The target is the sterol-binding protein from Actinomycetes.

Target sequence: MATLEECRAALTQLTEDIAEDGAKINFDRSLSARIKDLDVVLKGRFENGAFSEIEEATDPAADIKLTLTSDDLVAMCAGELNAMKAMATGRLKLDASLGDMMKLRQLLK

Starting binder sequence: MSEEERRERIEELRERQRELRRKVRDMIEEVIENGEEPDPEFYEALDFAKEILKAQQAAINALQ

Structure prediction before any mutation:
């Protein structure tokens, strides 16, 4: 079980890594991650090739919605979680259009 | 795992499959309505969805 601070740090690092590569992918989407075991929602927005600062929220509403555990969030941010297998096994719930899923995969490699 | 837990896991996976199939259908319907020839990204999206559906089915098969 990771802490909220560990999850926030992992997301912040990921968003910084993506900002270096993300300039080539043009889409404008809000994102949320509901962290099941912490009962917390973290929100951000990808716009103009960059992520906004990550904010804590109570409402998961967003264009792209993720639901996962704190440990899986940290693993995903570290590139250690196979998103396709995680979705197939139910570890990761991703609510997004198929095109947006492909763009996210491209951003995360 | 109890039989009831296993059945609930299978139904959840089937629900995820239905959601993905709906997304595929919506994407196909947009292409048809919009014109004739889809771009290459359309076929990549279909291949991507096919891989996910196969992985979900494999997980269901392992639980049965």
């Amino acid at each position: 079980m990771a802490t909220l601070e560990e999850c926030r740090a992992a997301l912040t690092q990921l968003t910084e890594d993506i900002a270096e590569d993300g300039a080539k992918i043009n889409f404008d989407r809000s994102l949320s991650a509901r962290i099941k075991d912490l009962d917390v929602v973290l929100k951000g927005r990808f716009e103009n090739g960059a992520f906004s600062e990550i904010e804590e929220a109570t409402d998961p509403a967003a264009d792209i919605k993720l639901t996962l555990t704190s440990d899986d969030l940290v693993a995903m941010c570290a590139g250690e979680l196979n998103a396709m297998k995680a979705m197939a096994t139910g570890r990761l719930k991703l609510d997004a259009s198929l095109g947006d899923m492909m763009k996210l995969r491209q951003l995360l490699k | 795992m109890s039989e009831e837990e296993r059945r609930e896991r299978i139904e959840e996976l089937r629900e995820r499959q239905r959601e993905l199939r709906r997304k595929v259908r919506d994407m196909i319907e947009e292409v048809i309505e919009n014109g004739e020839e889809p771009d290459p990204e359309f076929y990549e999206a279909l291949d991507f969805a096919k891989e996910i559906l196969k992985a979900q089915q494999a997980a269901i098969n392992a639980l049965q």

All structures and outcomes described here are computed predictions, and none is an experimental measurement.

## Step 1: R16D

The first change, R16D, replaces an arginine in the binder's first helix that lies against the target's K93, another positive residue. The modelled interaction gets much stronger, and this design becomes the incumbent, the best so far and the basis for further changes. D16 forms a salt bridge with K93, and binder A59 gains contact with target T89. The likely cause is that repulsion has given way to attraction.

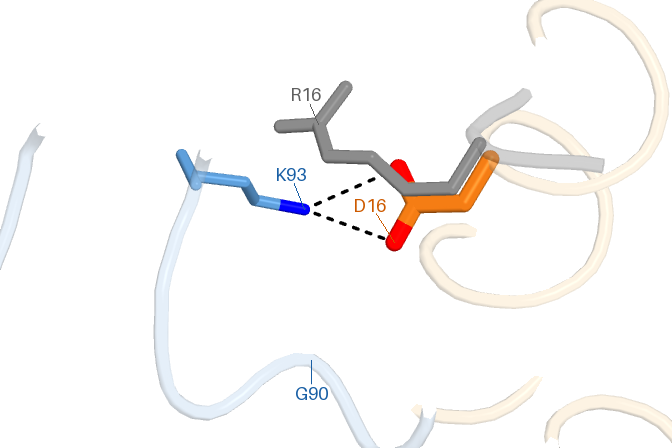
R16D beside target G90 and K93, with the old side chain in gray, the new one in orange and target residues in blue. These views use one predicted model apiece and draw its polar contacts as dashes; the text counts only contacts that most of the models share.

## Step 2: F48Y

F48Y adds a hydroxyl to a ring in the binder's second helix that rests on target M84, L98, M101, M102 and R105. Computed binding goes down, so F48 stays. The tyrosine loses L98, and among other shifts, binder L13 and A59 leave target T89. In this setting, the largely nonpolar patch may have difficulty accommodating the hydroxyl.

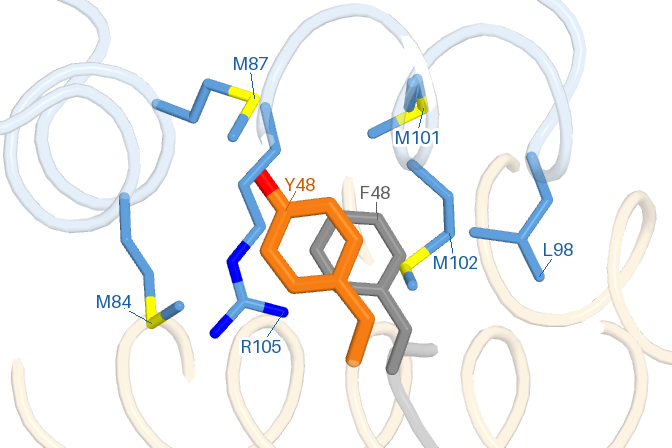
F48Y among target M84, M87, L98, M101, M102 and R105.

## Step 3: L13M/F48K/A49L

L13M/F48K/A49L changes the same ring together with L13, which touches target T89, and A49, which touches target L98. The variant is predicted to bind far more weakly and is discarded. It cannot be placed reliably on the target, so its contacts are unknown. A charge in the nonpolar patch or crowding at position 49 could be responsible, but the effects cannot be separated.

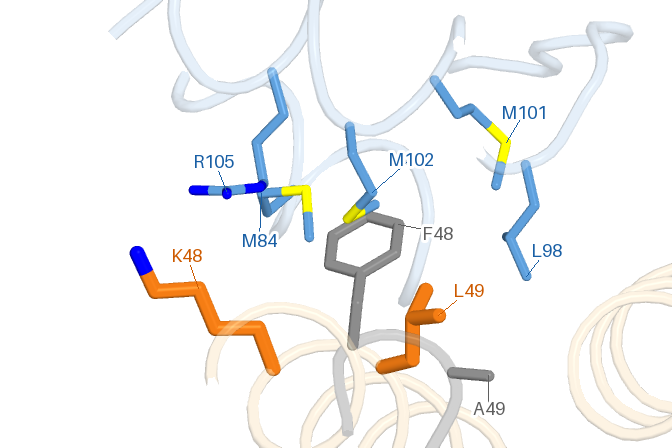
F48K and A49L with target M84, L98, M101, M102 and R105.

## Step 4: E44F/F48I/I52V

In E44F/F48I/I52V, the binder gives up E44 against target M102, F48 on the methionine-rich patch, and I52 against target M87. The modelled interface deteriorates sharply, and the incumbent stands. No dependable bound arrangement emerges. Positions 48 and 52 remain hydrophobic but both shrink, which may leave too little bulk to meet the target.

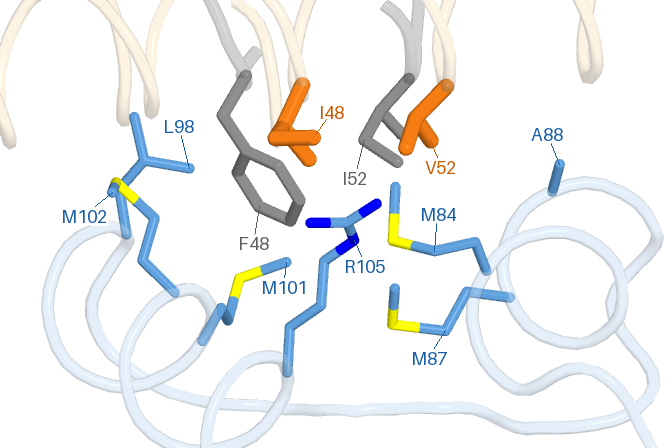
F48I and I52V facing target M84, M87, A88, L98, M101, M102 and R105.

## Step 5: I52L

I52L moves the branch point of the side chain that contacts target M87, without altering its size. The design is predicted to bind more tightly and becomes the incumbent, now R16D/I52L. L52 reaches target M84 and A88 as well as M87, while binder F48 gains M87 and binder E51 gains M84. Branching farther from the backbone probably lets leucine fit this target helix more closely.

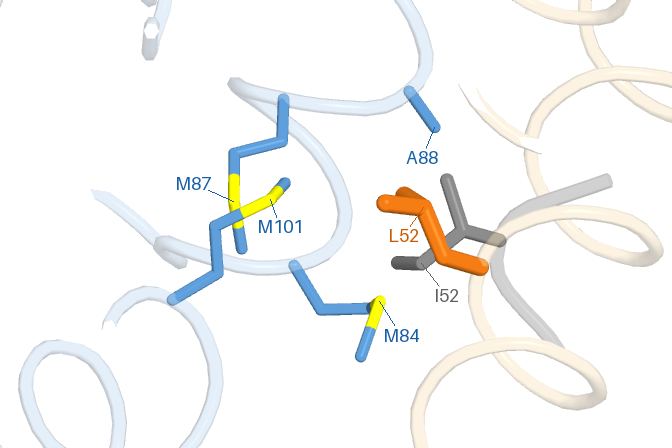
I52L next to target M84, M87, A88 and M101.

## Step 6: D16R/L20Y/E44R

D16R/L20Y/E44R alters the aspartate paired with target K93, a leucine that grazes target L98, and the glutamate on target M102. Computed binding goes down steeply, and none of the changes is kept. R16 lies against K93 and hydrogen bonds to the backbone of target L92, Y20 meets target M101, and R44 retains M102. Binder R9 loses its hydrogen bond to the backbone of target T89. Renewed repulsion at K93 would agree with step 1, although the other changes may contribute.

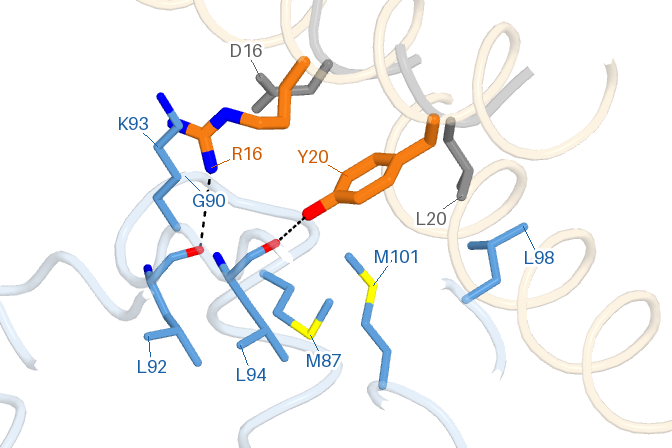
D16R and L20Y near target L92, K93, L98 and M101.

## Step 7: Q56M

Q56M puts a nonpolar side chain in place of the glutamine resting on target A88. The modelled interaction is essentially unchanged, and the incumbent keeps Q56. Methionine makes the same contact, which suggests that the amide is not needed there.

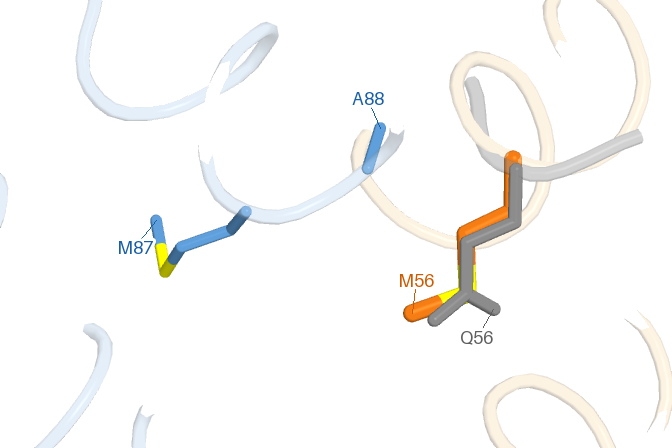
Q56M beside target M87 and A88.

## Step 8: D16L/E44L/F48H

D16L/E44L/F48H replaces the binder's partners for target K93 and M102, along with the ring that now spans target M84, M87, L98, M101, M102 and R105. The modelled interaction gets much weaker, and the variant is set aside. The prediction leaves its position on the target unresolved. Leucine cannot form the salt bridge, and histidine is smaller and more polar than phenylalanine, so either could plausibly hurt.

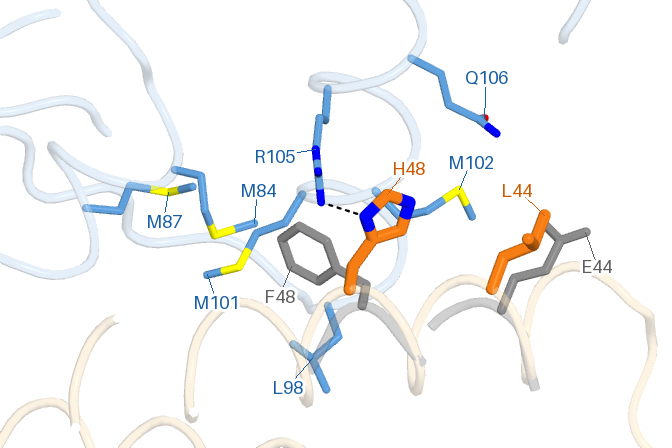
F48H and E44L with target M84, M87, L98, M101, M102, R105 and Q106.

## Step 9: D16Y/F48V/E51D

D16Y/F48V/E51D again changes the partner of target K93 and the central ring, and it shortens E51, which touches target M84 and pairs with target R105. Binding is predicted to be far weaker than the incumbent's, so the changes are dropped. Y16 lies on target G90 and K93 without a salt bridge, V48 keeps only target M102, and D51 has no lasting contact. New salt bridges from binder E19 to K93 and binder E44 to R105 apparently cannot offset these losses.

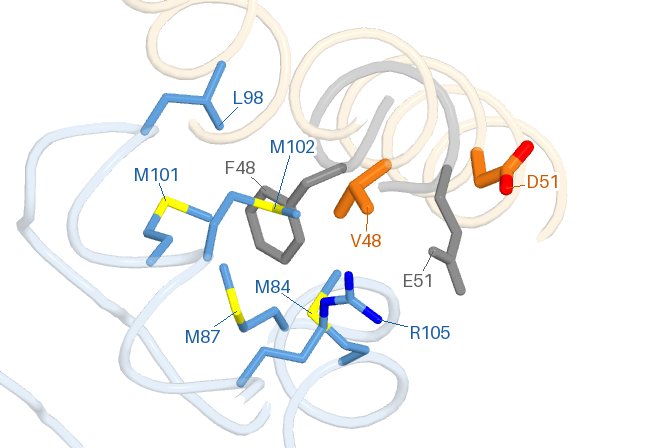
F48V and E51D opposite target M84, M87, L98, M101, M102 and R105.

## Step 10: A45S

A45S adds a hydroxyl to an alanine that only brushes target L98, G99 and M102. Computed binding holds about level, and A45 remains. The serine settles against L98, so this position seems to tolerate a small side chain of either polarity.

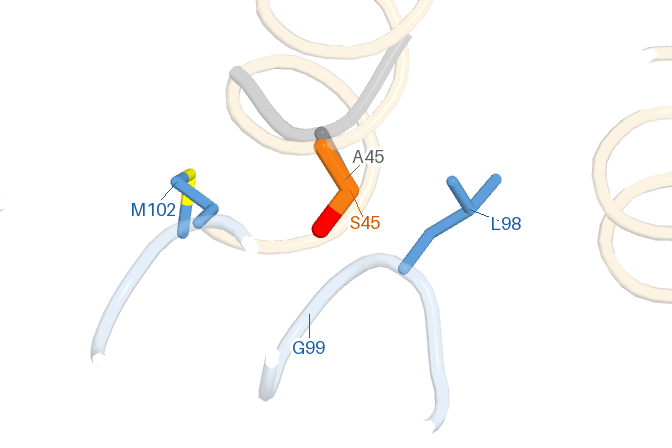
A45S near target L98, G99 and M102.

## Step 11: E41D/F48N/L52F

E41D/F48N/L52F involves the glutamate paired with target K103, the ring on the methionine-rich patch, and the leucine on target M84, M87 and A88. The modelled interface deteriorates greatly, leaving the incumbent in place. The complex is too uncertain for contacts to be assigned. Asparagine probably covers the patch poorly, and phenylalanine may be too bulky at 52, but this step isolates neither.

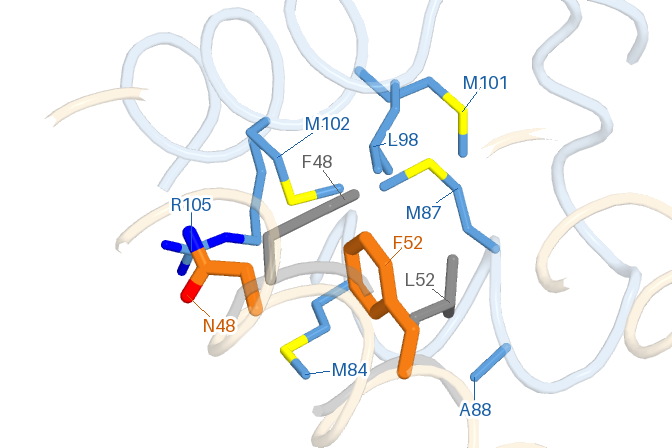
F48N and L52F with target M84, M87, A88, L98, M101, M102 and R105.

## Step 12: F48Y

F48Y is now made alongside L52, where the phenylalanine touches target M87 in addition to M84, L98, M101, M102 and R105. The variant is predicted to bind much more weakly and is not retained. Tyrosine keeps all of these but M87, and binder K23 loses M101. The hydroxyl may displace the ring, although such modest differences hardly explain the size of the drop.

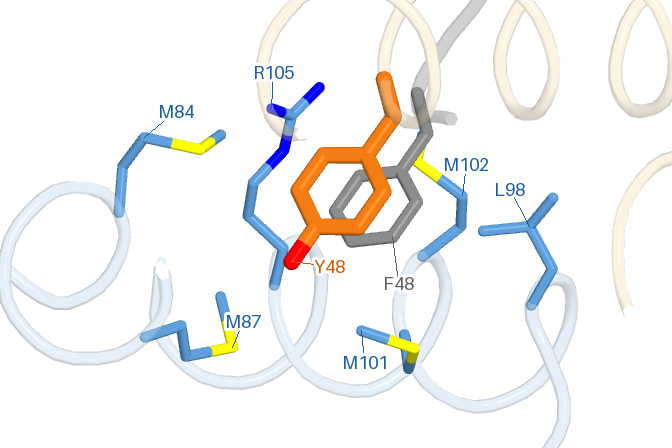
F48Y set against target M84, M87, L98, M101, M102 and R105.

## Step 13: L52A

L52A trims the side chain on target M84, M87 and A88 to a methyl group. Computed binding goes down by a wide margin, and L52 is kept. No trustworthy placement of the binder remains. Since this is the only change, the leucine's nonpolar bulk appears to be a main support of the interface.

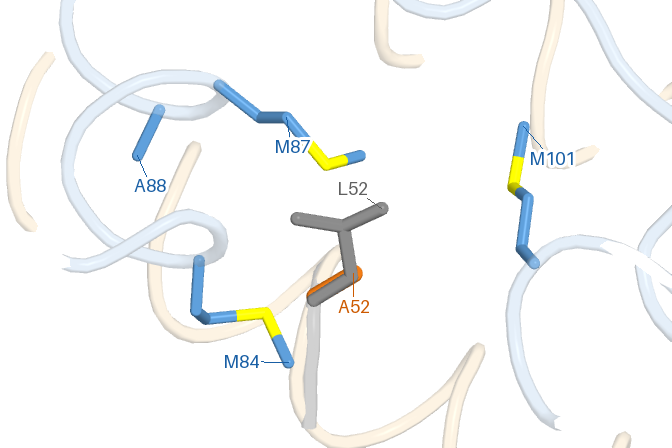
L52A beside target M84, M87, A88 and M101.

## Step 14: M27L

M27L exchanges the first-helix methionine on target L98 for a shorter, branched residue. The modelled interaction stays about the same, so the incumbent keeps M27. Leucine only skims L98, while binder A45 comes into fuller contact with it, perhaps compensating.

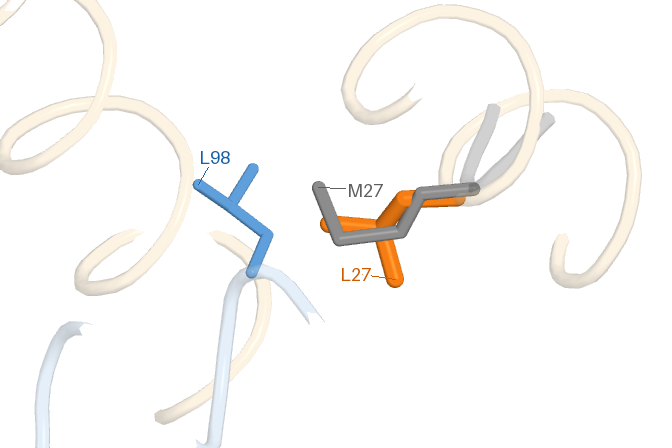
M27L next to target L98.

## Step 15: D47E/F48Y/K54Q

D47E/F48Y/K54Q combines the change to the ring on the methionine-rich patch with changes at D47 and K54, neither of which consistently touches the target. The modelled interaction gets far weaker, and the incumbent is unaltered. Y48 lacks the contacts with target M87 and M102, binder K23 leaves target M101, and binder E41 loses its salt bridge to target K103. Given step 12, the tyrosine is the likeliest cause.

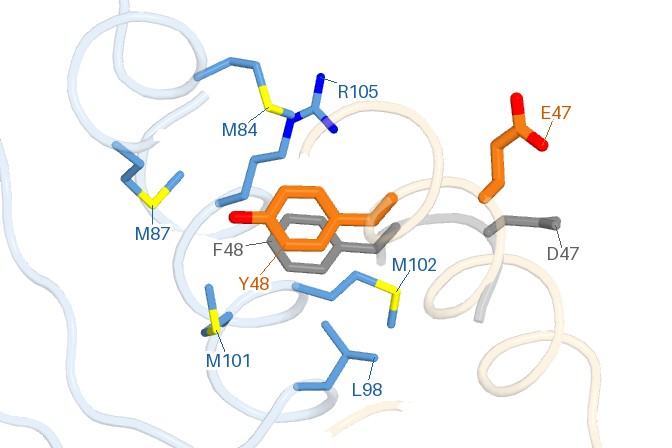
F48Y and D47E near target M84, M87, L98, M101, M102 and R105.

## Step 16: M27F/P40R/F48Y

M27F/P40R/F48Y combines the same ring change with changes at M27, which rests on target L98, and P40, which has no regular target contact. The modelled interface improves, and all three changes enter the incumbent. F27 covers target L98 and G99, and binder A45 also meets L98. Y48 retains target M84, M102 and R105, while R40 makes no persistent contact.

Binder K23 leaves target M101, lies against target A96 and gains a hydrogen bond to the backbone of target L94. The salt bridges from binder E41 to target K103 and from binder E51 to R105 are lost. The larger residue at 27 may seat the binder in a way that suits tyrosine, though its effect cannot be separated from that of replacing the proline.

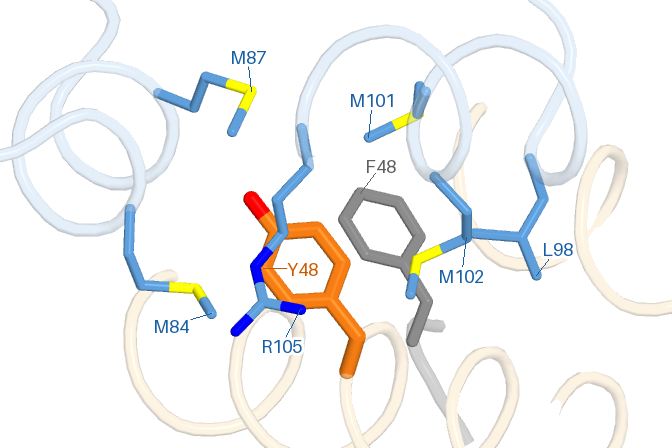
F48Y surrounded by target M84, M87, L98, M101, M102 and R105.

## Step 17: Y48F

Y48F removes the hydroxyl from the ring on target M84, M102 and R105, leaving binder F27 and R40 in place. Computed binding goes down, and Y48 stays. Phenylalanine recovers target M87, L98 and M101, and binder E51 pairs with R105 again. However, binder K23 loses its hydrogen bond to target L94 and its packing against target A96, and F27 loses target G99. Tyrosine is thus preferred in this background, possibly because it supports these first-helix contacts.

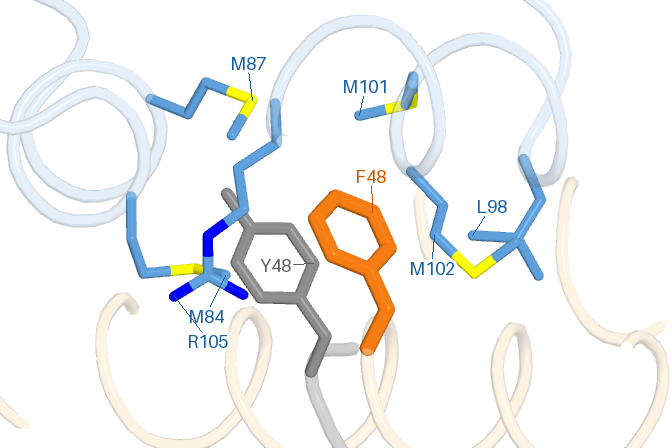
Y48F among target M84, M87, L98, M101, M102 and R105.

## Step 18: L13D/K23S/E44A

L13D/K23S/E44A replaces the leucine on target T89, the lysine hydrogen bonded to the backbone of target L94 and A96, and a glutamate now only lightly touching target M102. The modelled interface deteriorates severely, and the changes are rejected. The binder has no well-defined place on the target. Serine is probably too short to reach that backbone, and aspartate is a poor substitute for leucine's nonpolar surface, but their shares are unknown.

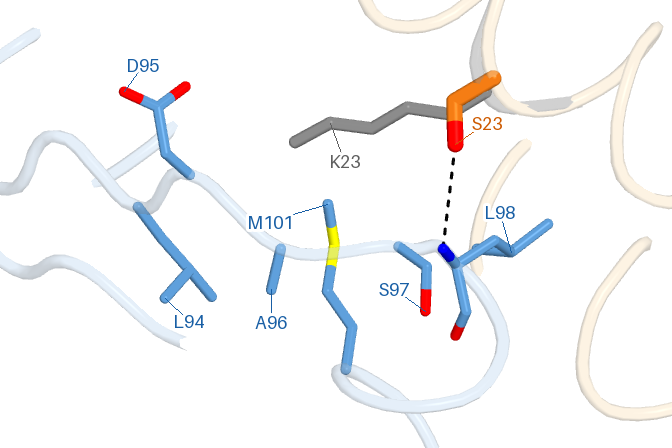
K23S beside target L94, D95, A96, S97, L98 and M101.

## What the target favors

The best design overall is the incumbent from step 16, R16D/M27F/P40R/F48Y/I52L. It is predicted to bind far more tightly than the starting design, through an interface modelled with confidence.

Final binder sequence: MSEEERRERIEELREDQRELRRKVRDFIEEVIENGEEPDREFYEALDYAKELLKAQQAAINALQ

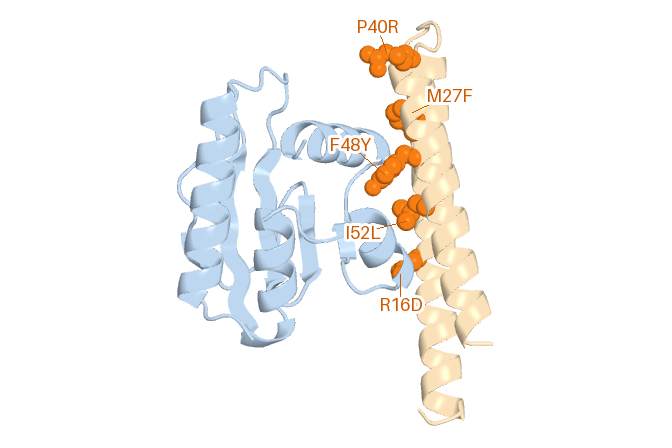
The whole final complex, with the target in pale blue, the binder in pale orange and the side chains that differ from the start as orange spheres.

The predictions favor a hydrophobic center at binder positions 48 and 52, set against the target's methionines. Leucine suits 52 better than isoleucine and far better than alanine. Position 48 does best with a six-membered aromatic ring, and the choice depends on context: phenylalanine with M27 and P40, tyrosine with F27 and R40. In the latter arrangement, F27 extends the packing over target L98 and G99.

Around this center, the predictions favor aspartate at binder position 16, opposite target K93. The best model also has binder K23 reaching the backbone of target L94 and A96, and binder R9, L13 and A59 gathered around target T89, although none of these is tested alone. Serine at 45, methionine at 56 and leucine in place of M27 make little computed difference.

The predictions argue against a positive charge facing K93 and against a small side chain at 52. Every variant with an aliphatic, charged or smaller polar residue at 48 also fares much worse in the models, though always in company with other changes.